Target, a cupin type-2 domain-containing protein from the Terrabacteria group: MFVGKGEPTPVEMIPGIFRKTMSTTAGMMLCEMTLRSGTHVPAHSHPHEQIGYVVSGSLRLRIGSEERRLDPGDAYGIPGGVEHEAWAEADTVLVEVFHPQREDYR

Starting nanobody, numbered sequentially along its chain: DVQLVESGGGLVQAGGSLGLSCAASGTDFKKNYLGWYRQAPGKQREMVATSNYRGFVFYADSAKGRFTISRDNAKNTVYLQMNSLKPEDTAVYYCNYIEISSGGRIKKYWGQGTQVTVSS

Co-folded model of the target and the binder:
Amino acid sequence: MFVGKGEPTPVEMIPGIFRKTMSTTAGMMLCEMTLRSGTHVPAHSHPHEQIGYVVSGSLRLRIGSEERRLDPGDAYGIPGGVEHEAWAEADTVLVEVFHPQREDYR
Amino acid sequence: DVQLVESGGGLVQAGGSLGLSCAASGTDFKKNYLGWYRQAPGKQREMVATSNYRGFVFYADSAKGRFTISRDNAKNTVYLQMNSLKPEDTAVYYCNYIEISSGGRIKKYWGQGTQVTVSS
């Protein structure tokens, strides 16, 4: 299954943060996230494990008690159930994969 | 049921000021964004300013430097102080509440809107 970059419709999740659900299989979901500079993803957790990759921009990410600034080319892994929180320090594009797929993102 | 009641809209001359308020009820207001969008005639609704439960604030470029958002968590109320108003600011201003559950689910709620008219 192939998905062109223009086919998924962006969804504004919270002010200045947009999700494109790019591809979904039985066990996995790939999303592109666009965050305007200065936006904040409040602390939250979910059962889905999540990995990500910074395509462009600058992201400050806290996973549990550890916090890092991430630059383009950096990656992260968030185990299921672990609280995480993020700040976009520039206009930022991320690719994120969830397992299992997030039904609320379909 | 979440209810959002805006007030403070009206008619003002260019260069003037208005304060908007929005009282929210029917929720615990734990992890949330509470803020303002606006819609001018023939335009899409756009974000103006928002704040969250931890004091994070985010402004649209058009509002930055002229508008100030604040919130009173004890009253579940968000305020928008609008200064140096321009005719381009004429719109219906909507209170917006976004609730983020512990599982990361997002629910959005809207008020009925309040008209702001800026005469030249």
């Amino acid at each position: 299954m192939f998905v062109g970059k223009g086919e998924p419709t962006p969804v504004e999740m919270i002010p200045g943060i947009f999700r494109k659900t790019m591809s979904t299989t039985a066990g996995m979901m790939l999303c592109e996230m666009t965050l305007r500079s200065g936006t904040h993803v409040p602390a939250h957790s979910h059962p889905h494990e999540q990995i990500g990759y910074v395509v462009s921009g600058s992201l400050r990410l806290r996973i549990g008690s550890e916090e890092r600034r991430l630059d383009p080319g950096d990656a992260y892994g968030i185990p299921g159930g672990v609280e995480h929180e993020a700040w976009a320090e520039a206009d930022t594009v991320l690719v994120e994969v969830f397992h299992p797929q997030r039904e609320d993102y379909r | 049921d979440v209810q959002l009641v805006e007030s403070g809209g009206g008619l003002v001359q260019a260069g003037g000021s208005l304060g908007l308020s929005c009282a929210a009820s029917g929720t615990d207001f734990k992890k949330n964004y509470l803020g303002w969008y606006r819609q001018a005639p023939g335009k899409q609704r756009e974000m103006v300013a928002t704040s969250n439960y931890r004091g994070f604030v985010f402004y649209a470029d058009s509002a930055k430097g002229r508008f100030t958002i604040s919130r009173d968590n004890a009253k579940n109320t968000v305020y928008l102080q609008m200064n140096s108003l321009k005719p381009e600011d004429t719109a219906v201003y909507y209170c917006n509440y976004i609730e983020i559950s512990s599982g990361g689910r997002i629910k959005k709620y809207w008020g009925q809107g309040t008209q702001v008219t800026v005469s030249s």

All structures here are computer models, and the binding outcomes drawn from them are predictions rather than measurements.

## Candidate 1: position 58

Q: The binder's Phe58, in CDR2, rests against target Pro15, Gly16, Arg36 and Thr39. What does Phe58Leu do?

A: It outperforms the starting design in silico and becomes the current lead. Leucine only grazes target Pro15, Gly16 and Arg36, so added contact is not the explanation. A smaller hydrophobic side chain may simply fit here more easily than a rigid ring.

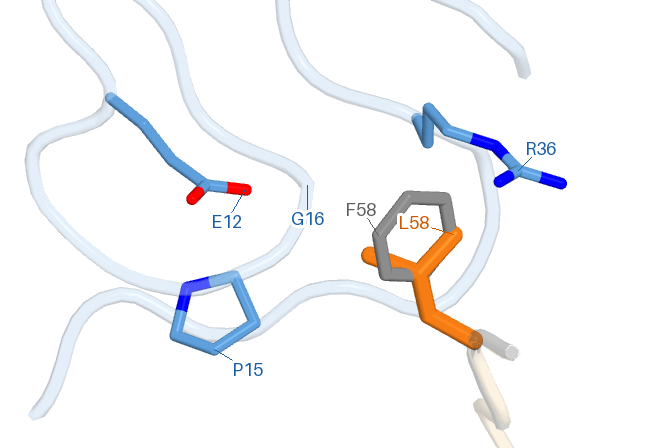
Phe58Leu near target Pro15, Gly16 and Arg36, with the old side chain in gray, the new one in orange and target residues in blue. Here and below, any dashes link polar atoms that lie close in one sampled model; the text follows the consensus of the predictions, so the two can differ.

## Candidate 2: positions 33, 52 and 100

Q: Binder Tyr33 (CDR1) lies on target Ile14 and Pro15 and hydrogen-bonds to the His40 backbone. Binder Asn52 (CDR2) bonds to the target's Gly38 backbone, and Ile100 (CDR3) meets its Pro42 and His44. How does Tyr33Thr/Asn52Lys/Ile100Ser fare?

A: Predicted binding is sharply reduced, and the lead stands. The model finds no reliable placement for this binder. Trading bulky side chains for small polar ones plausibly removes hydrophobic packing, though no single edit can be blamed.

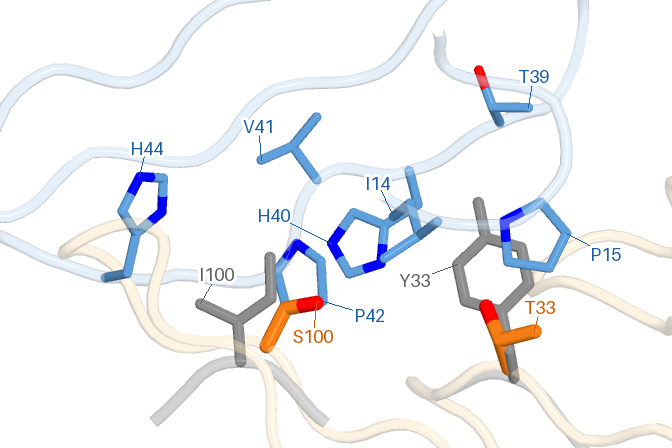
Tyr33Thr and Ile100Ser overlaid on the earlier pose, near target Ile14, Pro15, His40 and Pro42.

## Candidate 3: position 31

Q: Binder Lys31, in CDR1, touches target His40 and forms a salt bridge with Glu85. What follows from Lys31Arg?

A: Predicted binding is essentially unchanged, and the edit is not kept. Arginine hydrogen-bonds to the backbone of target Ala43 instead, apparently an even trade.

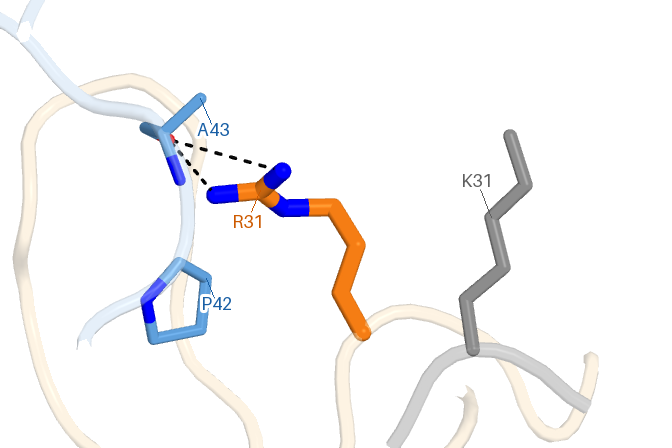
Lys31Arg beside target Pro42 and Ala43.

## Candidate 4: position 58

Q: Binder Leu58 makes only light contact with target Pro15, Gly16 and Arg36. What is the effect of Leu58Gly?

A: The edit is expected to hurt and is dropped. Glycine has no lasting contact with the target. Even light hydrophobic contact may be useful, and glycine could also loosen the binder's backbone.

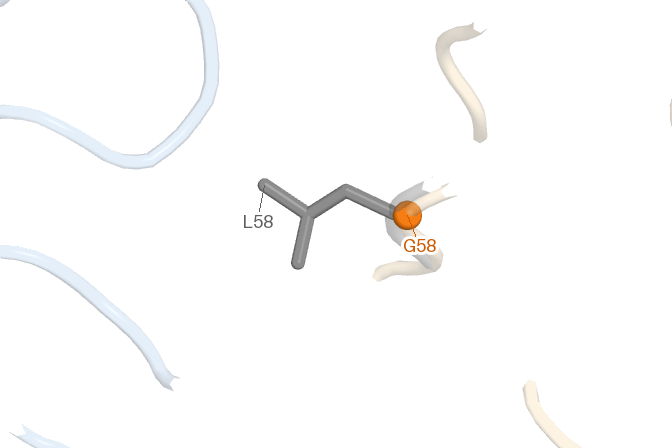
Leu58Gly, with no target residue near enough to show.

## Candidate 5: position 29

Q: Binder Phe29, in CDR1, has no consistent contact with the target. What happens with Phe29Ser?

A: Predicted binding is improved, making this the current lead. Serine also stays clear of the target, but in CDR3 the binder's Gly103 gains a backbone-to-backbone hydrogen bond with target Ser45. The effect may be indirect, through how the loops settle; contacts at position 29 cannot explain it.

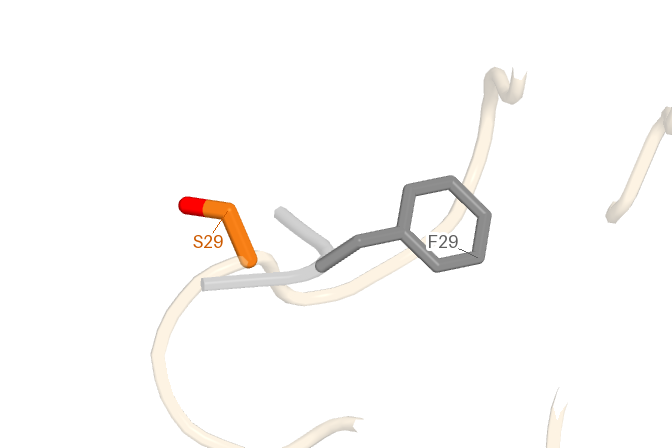
Phe29Ser, with no target residue in drawing range.

## Candidate 6: positions 31, 56 and 102

Q: In the current lead, Lys31 touches target Ala43, Phe56 (CDR2) covers target Pro15, Arg36, Gly38 and Thr39, and Ser102 (CDR3) makes no stable contact. How does Lys31Arg/Phe56Tyr/Ser102Arg compare?

A: It outperforms the lead in silico, and all three edits carry forward. Arg31 hydrogen-bonds to the target's Ala43 backbone, Tyr56 lies on its Gly38 and Thr39, and Arg102 pairs backbones with its Ser45.

The binder also shifts. Its Tyr33 gains packing on target Pro15, and its framework Tyr37 touches and hydrogen-bonds to target Glu12. Binder Asn52 releases target Gly38, while binder Tyr53 leaves target His40 and Trp87. The new seating may account for the gain, which cannot be assigned to one edit.

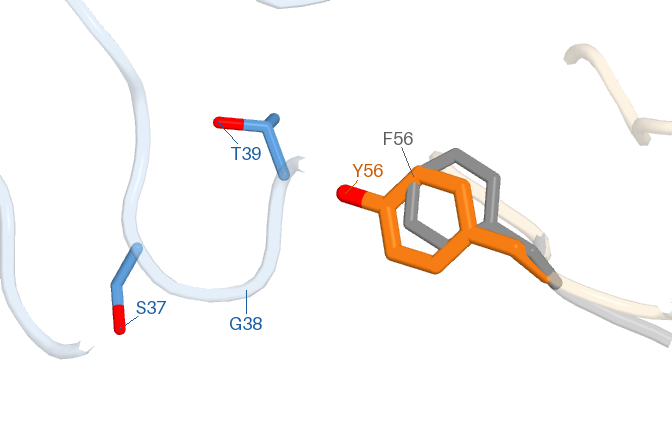
Phe56Tyr beside target Ser37, Gly38 and Thr39.

## Candidate 7: positions 31 and 59

Q: Binder Arg31 bonds to the target's Ala43 backbone, while Tyr59 (CDR2) just brushes target Arg36. What comes of Arg31Ser/Tyr59Asp?

A: Predicted binding stays about level, so neither edit is adopted. Ser31 keeps the Ala43 bond and touches target Pro42, while Asp59 makes a backbone hydrogen bond with target Arg36. A long, positive side chain seems dispensable at 31, at least in this pairing.

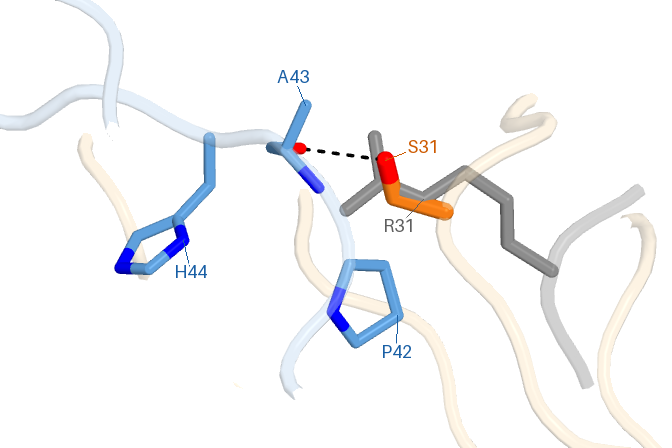
Arg31Ser next to target Pro42, Ala43 and His44.

## Candidate 8: positions 54 and 106

Q: Binder Arg54 (CDR2) sits at the fringe of target His40 and Glu85, and Ile106 (CDR3) rests on target Met13 and Ile14. Where does Arg54Thr/Ile106Met lead?

A: The pair is expected to hurt badly and is discarded. Met106 retains the same partners, Thr54 only skims target His40, and binder Lys108 loses a salt bridge to target Glu12. Weaker attraction to the target's glutamates could be responsible, as could a poorer fit of flexible methionine.

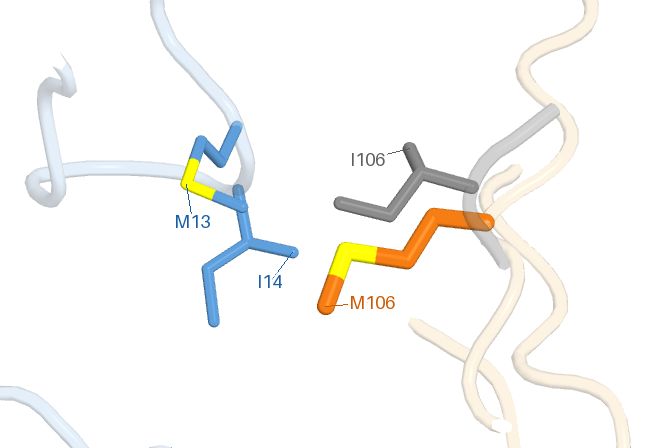
Ile106Met against target Met13 and Ile14.

## Candidate 9: position 33

Q: Binder Tyr33 lies against target Ile14 and Pro15. What does Tyr33Phe change?

A: In silico it roughly ties with the lead, which stays in place. Phenylalanine keeps those contacts and reaches target Pro42, while binder Asn52 gains a hydrogen bond to target His40. The ring appears to do the work on this hydrophobic patch, with little need for the hydroxyl.

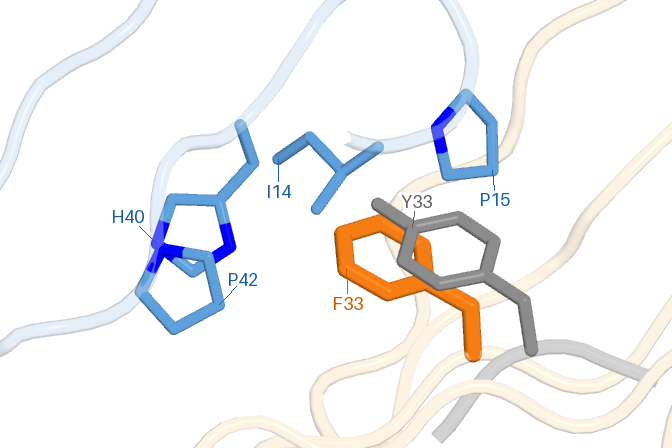
Tyr33Phe among target Ile14, Pro15, His40 and Pro42.

## Candidate 10: positions 33 and 100

Q: Binder Tyr33 covers target Ile14 and Pro15, and Ile100 contacts target Ile14 and Pro42. How does Tyr33Ile/Ile100His perform?

A: It underperforms in silico and is set aside. The binder moves, placing Ile33 on target His40 and Pro42, while His100 touches target Pro42 and His44 and hydrogen-bonds to both. Binder Tyr37 loses target Glu12, and binder Arg31 gains a salt bridge to target Glu83 but nears the like-charged Arg62. The new polar contacts probably fail to repay the lost packing on Ile14 and Pro15.

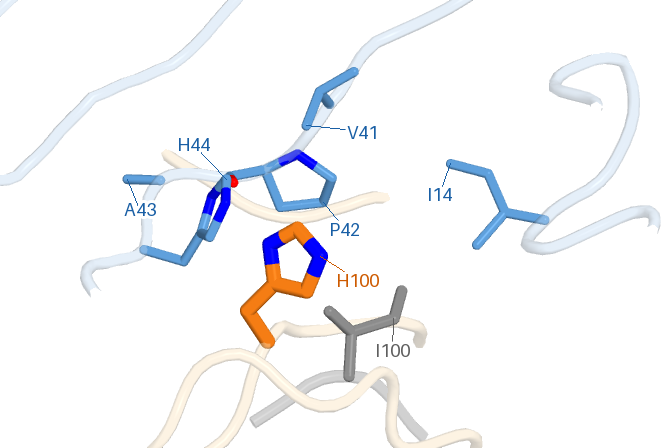
Ile100His near target Ile14, Pro42 and His44.

## Candidate 11: positions 33, 58 and 102

Q: Binder Tyr33 sits on target Ile14 and Pro15, Leu58 also meets that proline, and Arg102 pairs backbones with target Ser45. What results from Tyr33Gly/Leu58Ile/Arg102Ile?

A: Predicted binding is greatly reduced, so the lead is retained. No dependable pose emerges. Removing the ring at 33 is a plausible cause, but the other edits may contribute.

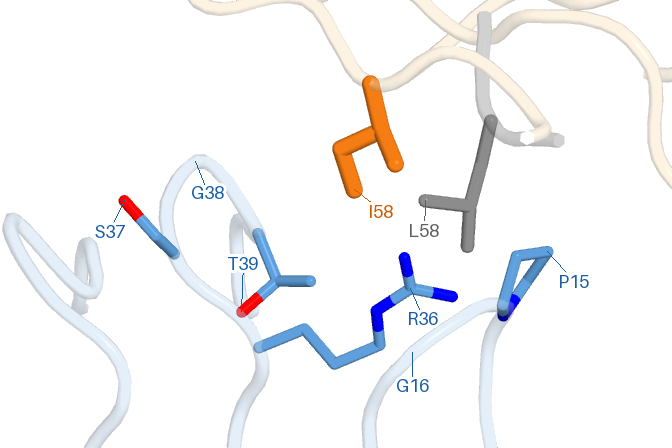
Leu58Ile with target Pro15, Gly16, Arg36 and Thr39.

## Candidate 12: positions 56, 58 and 102

Q: Binder Tyr56 lies on target Gly38 and Thr39, Leu58 touches target Pro15, and Arg102 bonds to the target's Ser45 backbone. What about Tyr56Trp/Leu58Ile/Arg102Ser?

A: This candidate underperforms by a wide margin in silico and goes no further. Trp56 extends its contacts to target His40 and Trp87, Ile58 sits on target Thr39 instead of Pro15, and Ser102 keeps the backbone bond. The contacts offer no clear explanation, and a larger footprint evidently need not help.

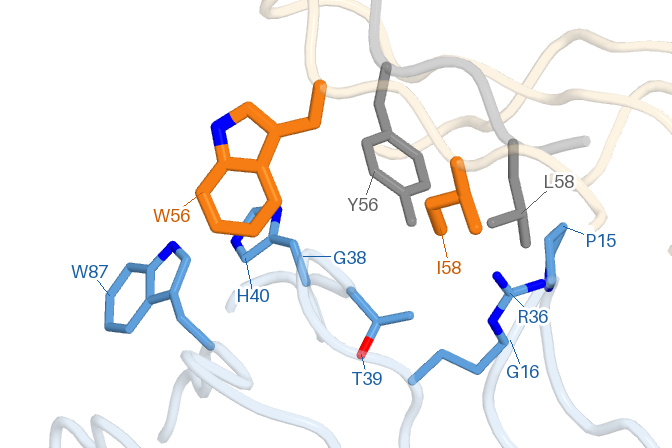
Tyr56Trp and Leu58Ile near target Pro15, Thr39, His40 and Trp87.

## Candidate 13: positions 31, 54 and 106

Q: Binder Arg31 bonds to the target's Ala43 backbone, Arg54 grazes its His40 and Glu85, and Ile106 meets its Met13 and Ile14. What does Arg31Phe/Arg54Ser/Ile106Val do?

A: The combination is expected to hurt severely and is not kept. The binder's placement becomes uncertain. As in candidate 8, positions 54 and 106 change together, suggesting that at least one matters, although Phe31 could also be at fault.

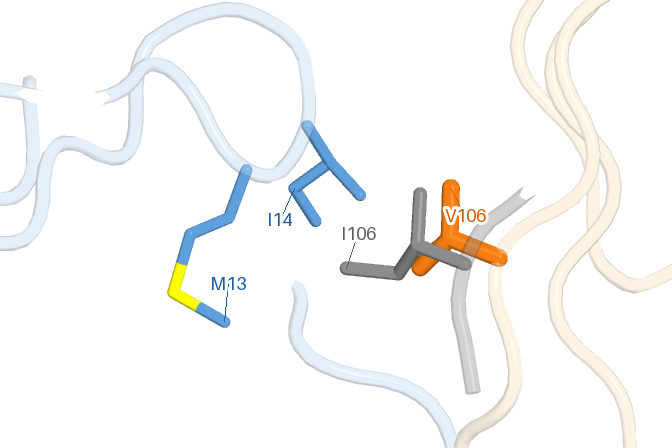
Ile106Val beside target Met13 and Ile14.

## Candidate 14: position 103

Q: Binder Gly103, in CDR3, lightly touches target His44, Ser45 and His46. How does Gly103Pro turn out?

A: Predicted binding is much reduced, and glycine stays. Proline contacts target Met13 instead. Binder Tyr37 loses its packing on target Glu12, and binder Tyr56 moves from target Gly38 and Thr39 to His40 and Trp87. Proline restricts the backbone and lacks an amide hydrogen, so it probably disrupts a loop shape that glycine allows.

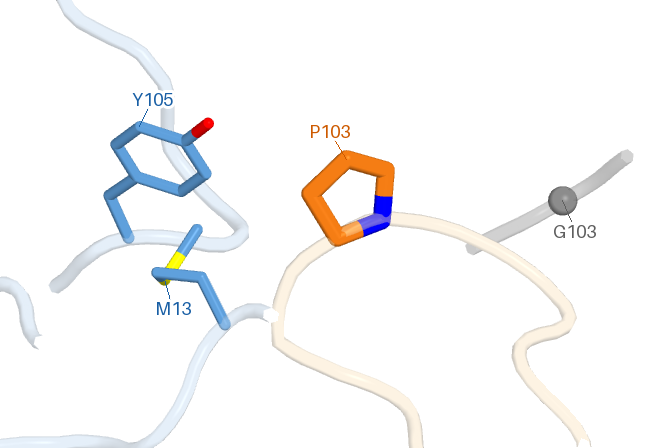
Gly103Pro near target Met13 and Tyr105.

## Candidate 15: position 59

Q: Binder Tyr59 has only glancing contact with target Arg36. What is the outcome of Tyr59Ile?

A: Predicted binding is practically unchanged, and the lead remains. Isoleucine makes the same faint contact. Together with candidate 7, this suggests that the side chain here matters little.

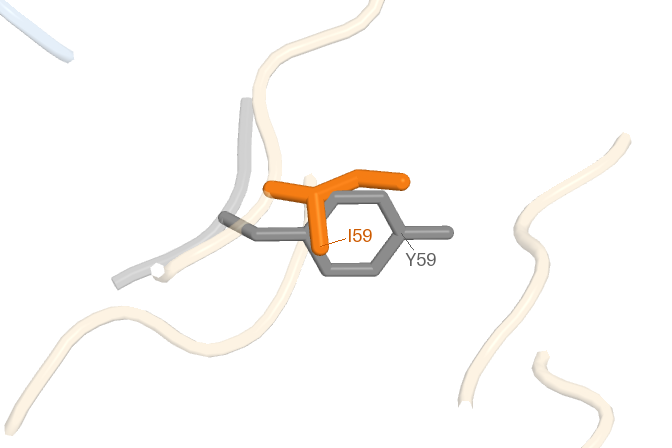
Tyr59Ile, with no target residue close enough to appear.

## Candidate 16: positions 33 and 52

Q: Binder Tyr33 rests on target Ile14 and Pro15, while Asn52 has no persistent target contact in the current lead. How does Tyr33Phe/Asn52Glu compare?

A: Predicted binding is greatly improved, and this becomes the current lead. Phe33 spans target Ile14, Pro15 and Pro42, while Glu52 lies against target His40 and hydrogen-bonds to it. Binder Tyr56 leaves target Gly38 and Thr39 for His40 and Trp87, hydrogen-bonding to the latter.

Tyr33Phe alone was neutral, so the gain points to Asn52Glu, possibly in concert with Phe33. Asparagine also bonded to His40 in candidate 9, which suggests that glutamate's extra reach and negative charge make it a better partner for the histidine.

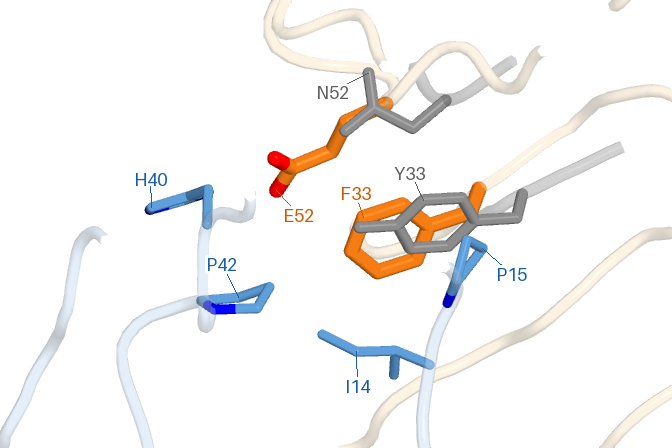
Tyr33Phe and Asn52Glu with target Ile14, Pro15, His40 and Pro42.

## Candidate 17: position 102

Q: Binder Arg102 hydrogen-bonds to target Ser45, backbone to backbone. What follows from Arg102Ala?

A: It underperforms in silico, so arginine is retained. Alanine preserves the bond, and nearby packing changes only modestly, with binder Ile100 replacing Ile106 on target Ile14. These contacts do not explain the loss; arginine may help through its charge or the loop's shape.

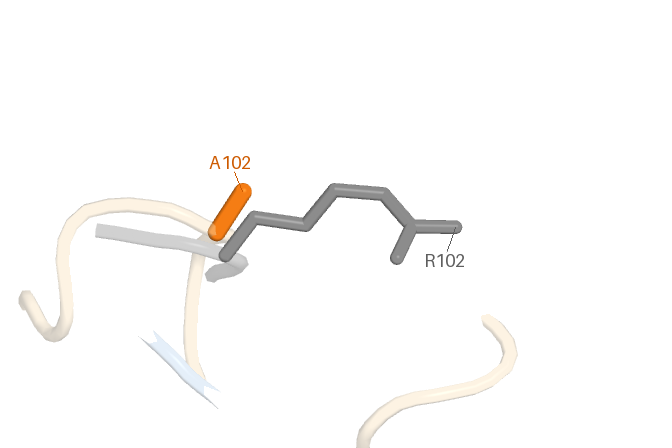
Arg102Ala, with no target residue near enough to draw.

## The resulting design

Candidate 16 is the best overall, carrying Phe29Ser/Lys31Arg/Tyr33Phe/Asn52Glu/Phe56Tyr/Phe58Leu/Ser102Arg. It far outperforms the start in silico, with a confidently modeled interface.

Its sequence: DVQLVESGGGLVQAGGSLGLSCAASGTDSKRNFLGWYRQAPGKQREMVATSEYRGYVLYADSAKGRFTISRDNAKNTVYLQMNSLKPEDTAVYYCNYIEISRGGRIKKYWGQGTQVTVSS

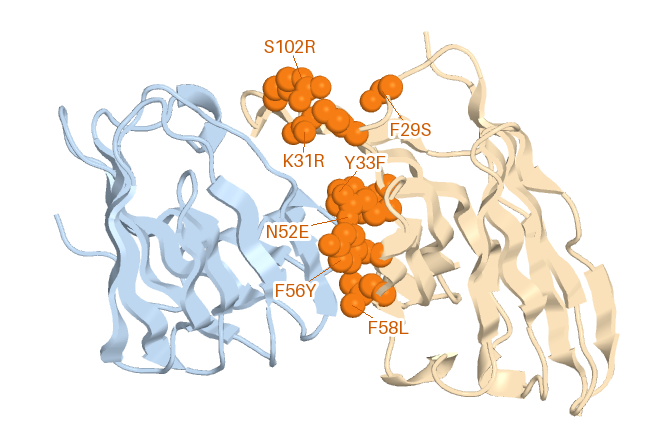
The final complex, with the target pale blue, the binder pale orange and side chains that differ from the start as orange spheres.

## What this target wants

The predictions favor hydrophobic cover over the target's Met13, Ile14, Pro15 and Pro42. The binder supplies it with an aromatic ring at 33, isoleucines at 98, 100 and 106, and leucine at 58, which does better than phenylalanine or glycine.

Around this patch, they favor binder Glu52 against target His40, with Tyr56 reaching target Trp87. The final model also pairs binder Arg54 with target Glu85, Asp61 with target Arg36, and Tyr37 and Lys108 with target Glu12, though these contributions were not isolated. Where CDR3 meets target Ser45, arginine at 102 and flexible glycine at 103 are preferred. Away from the interface, serine is favored over phenylalanine at 29. Position 59 appears tolerant, and 31 accepts lysine, arginine or serine.

The predictions argue against glycine at 58, alanine at 102 and proline at 103. Less certainly, since these edits came in groups, they discourage removing the ring at 33, making 100 polar, or replacing Arg54 and Ile106 together.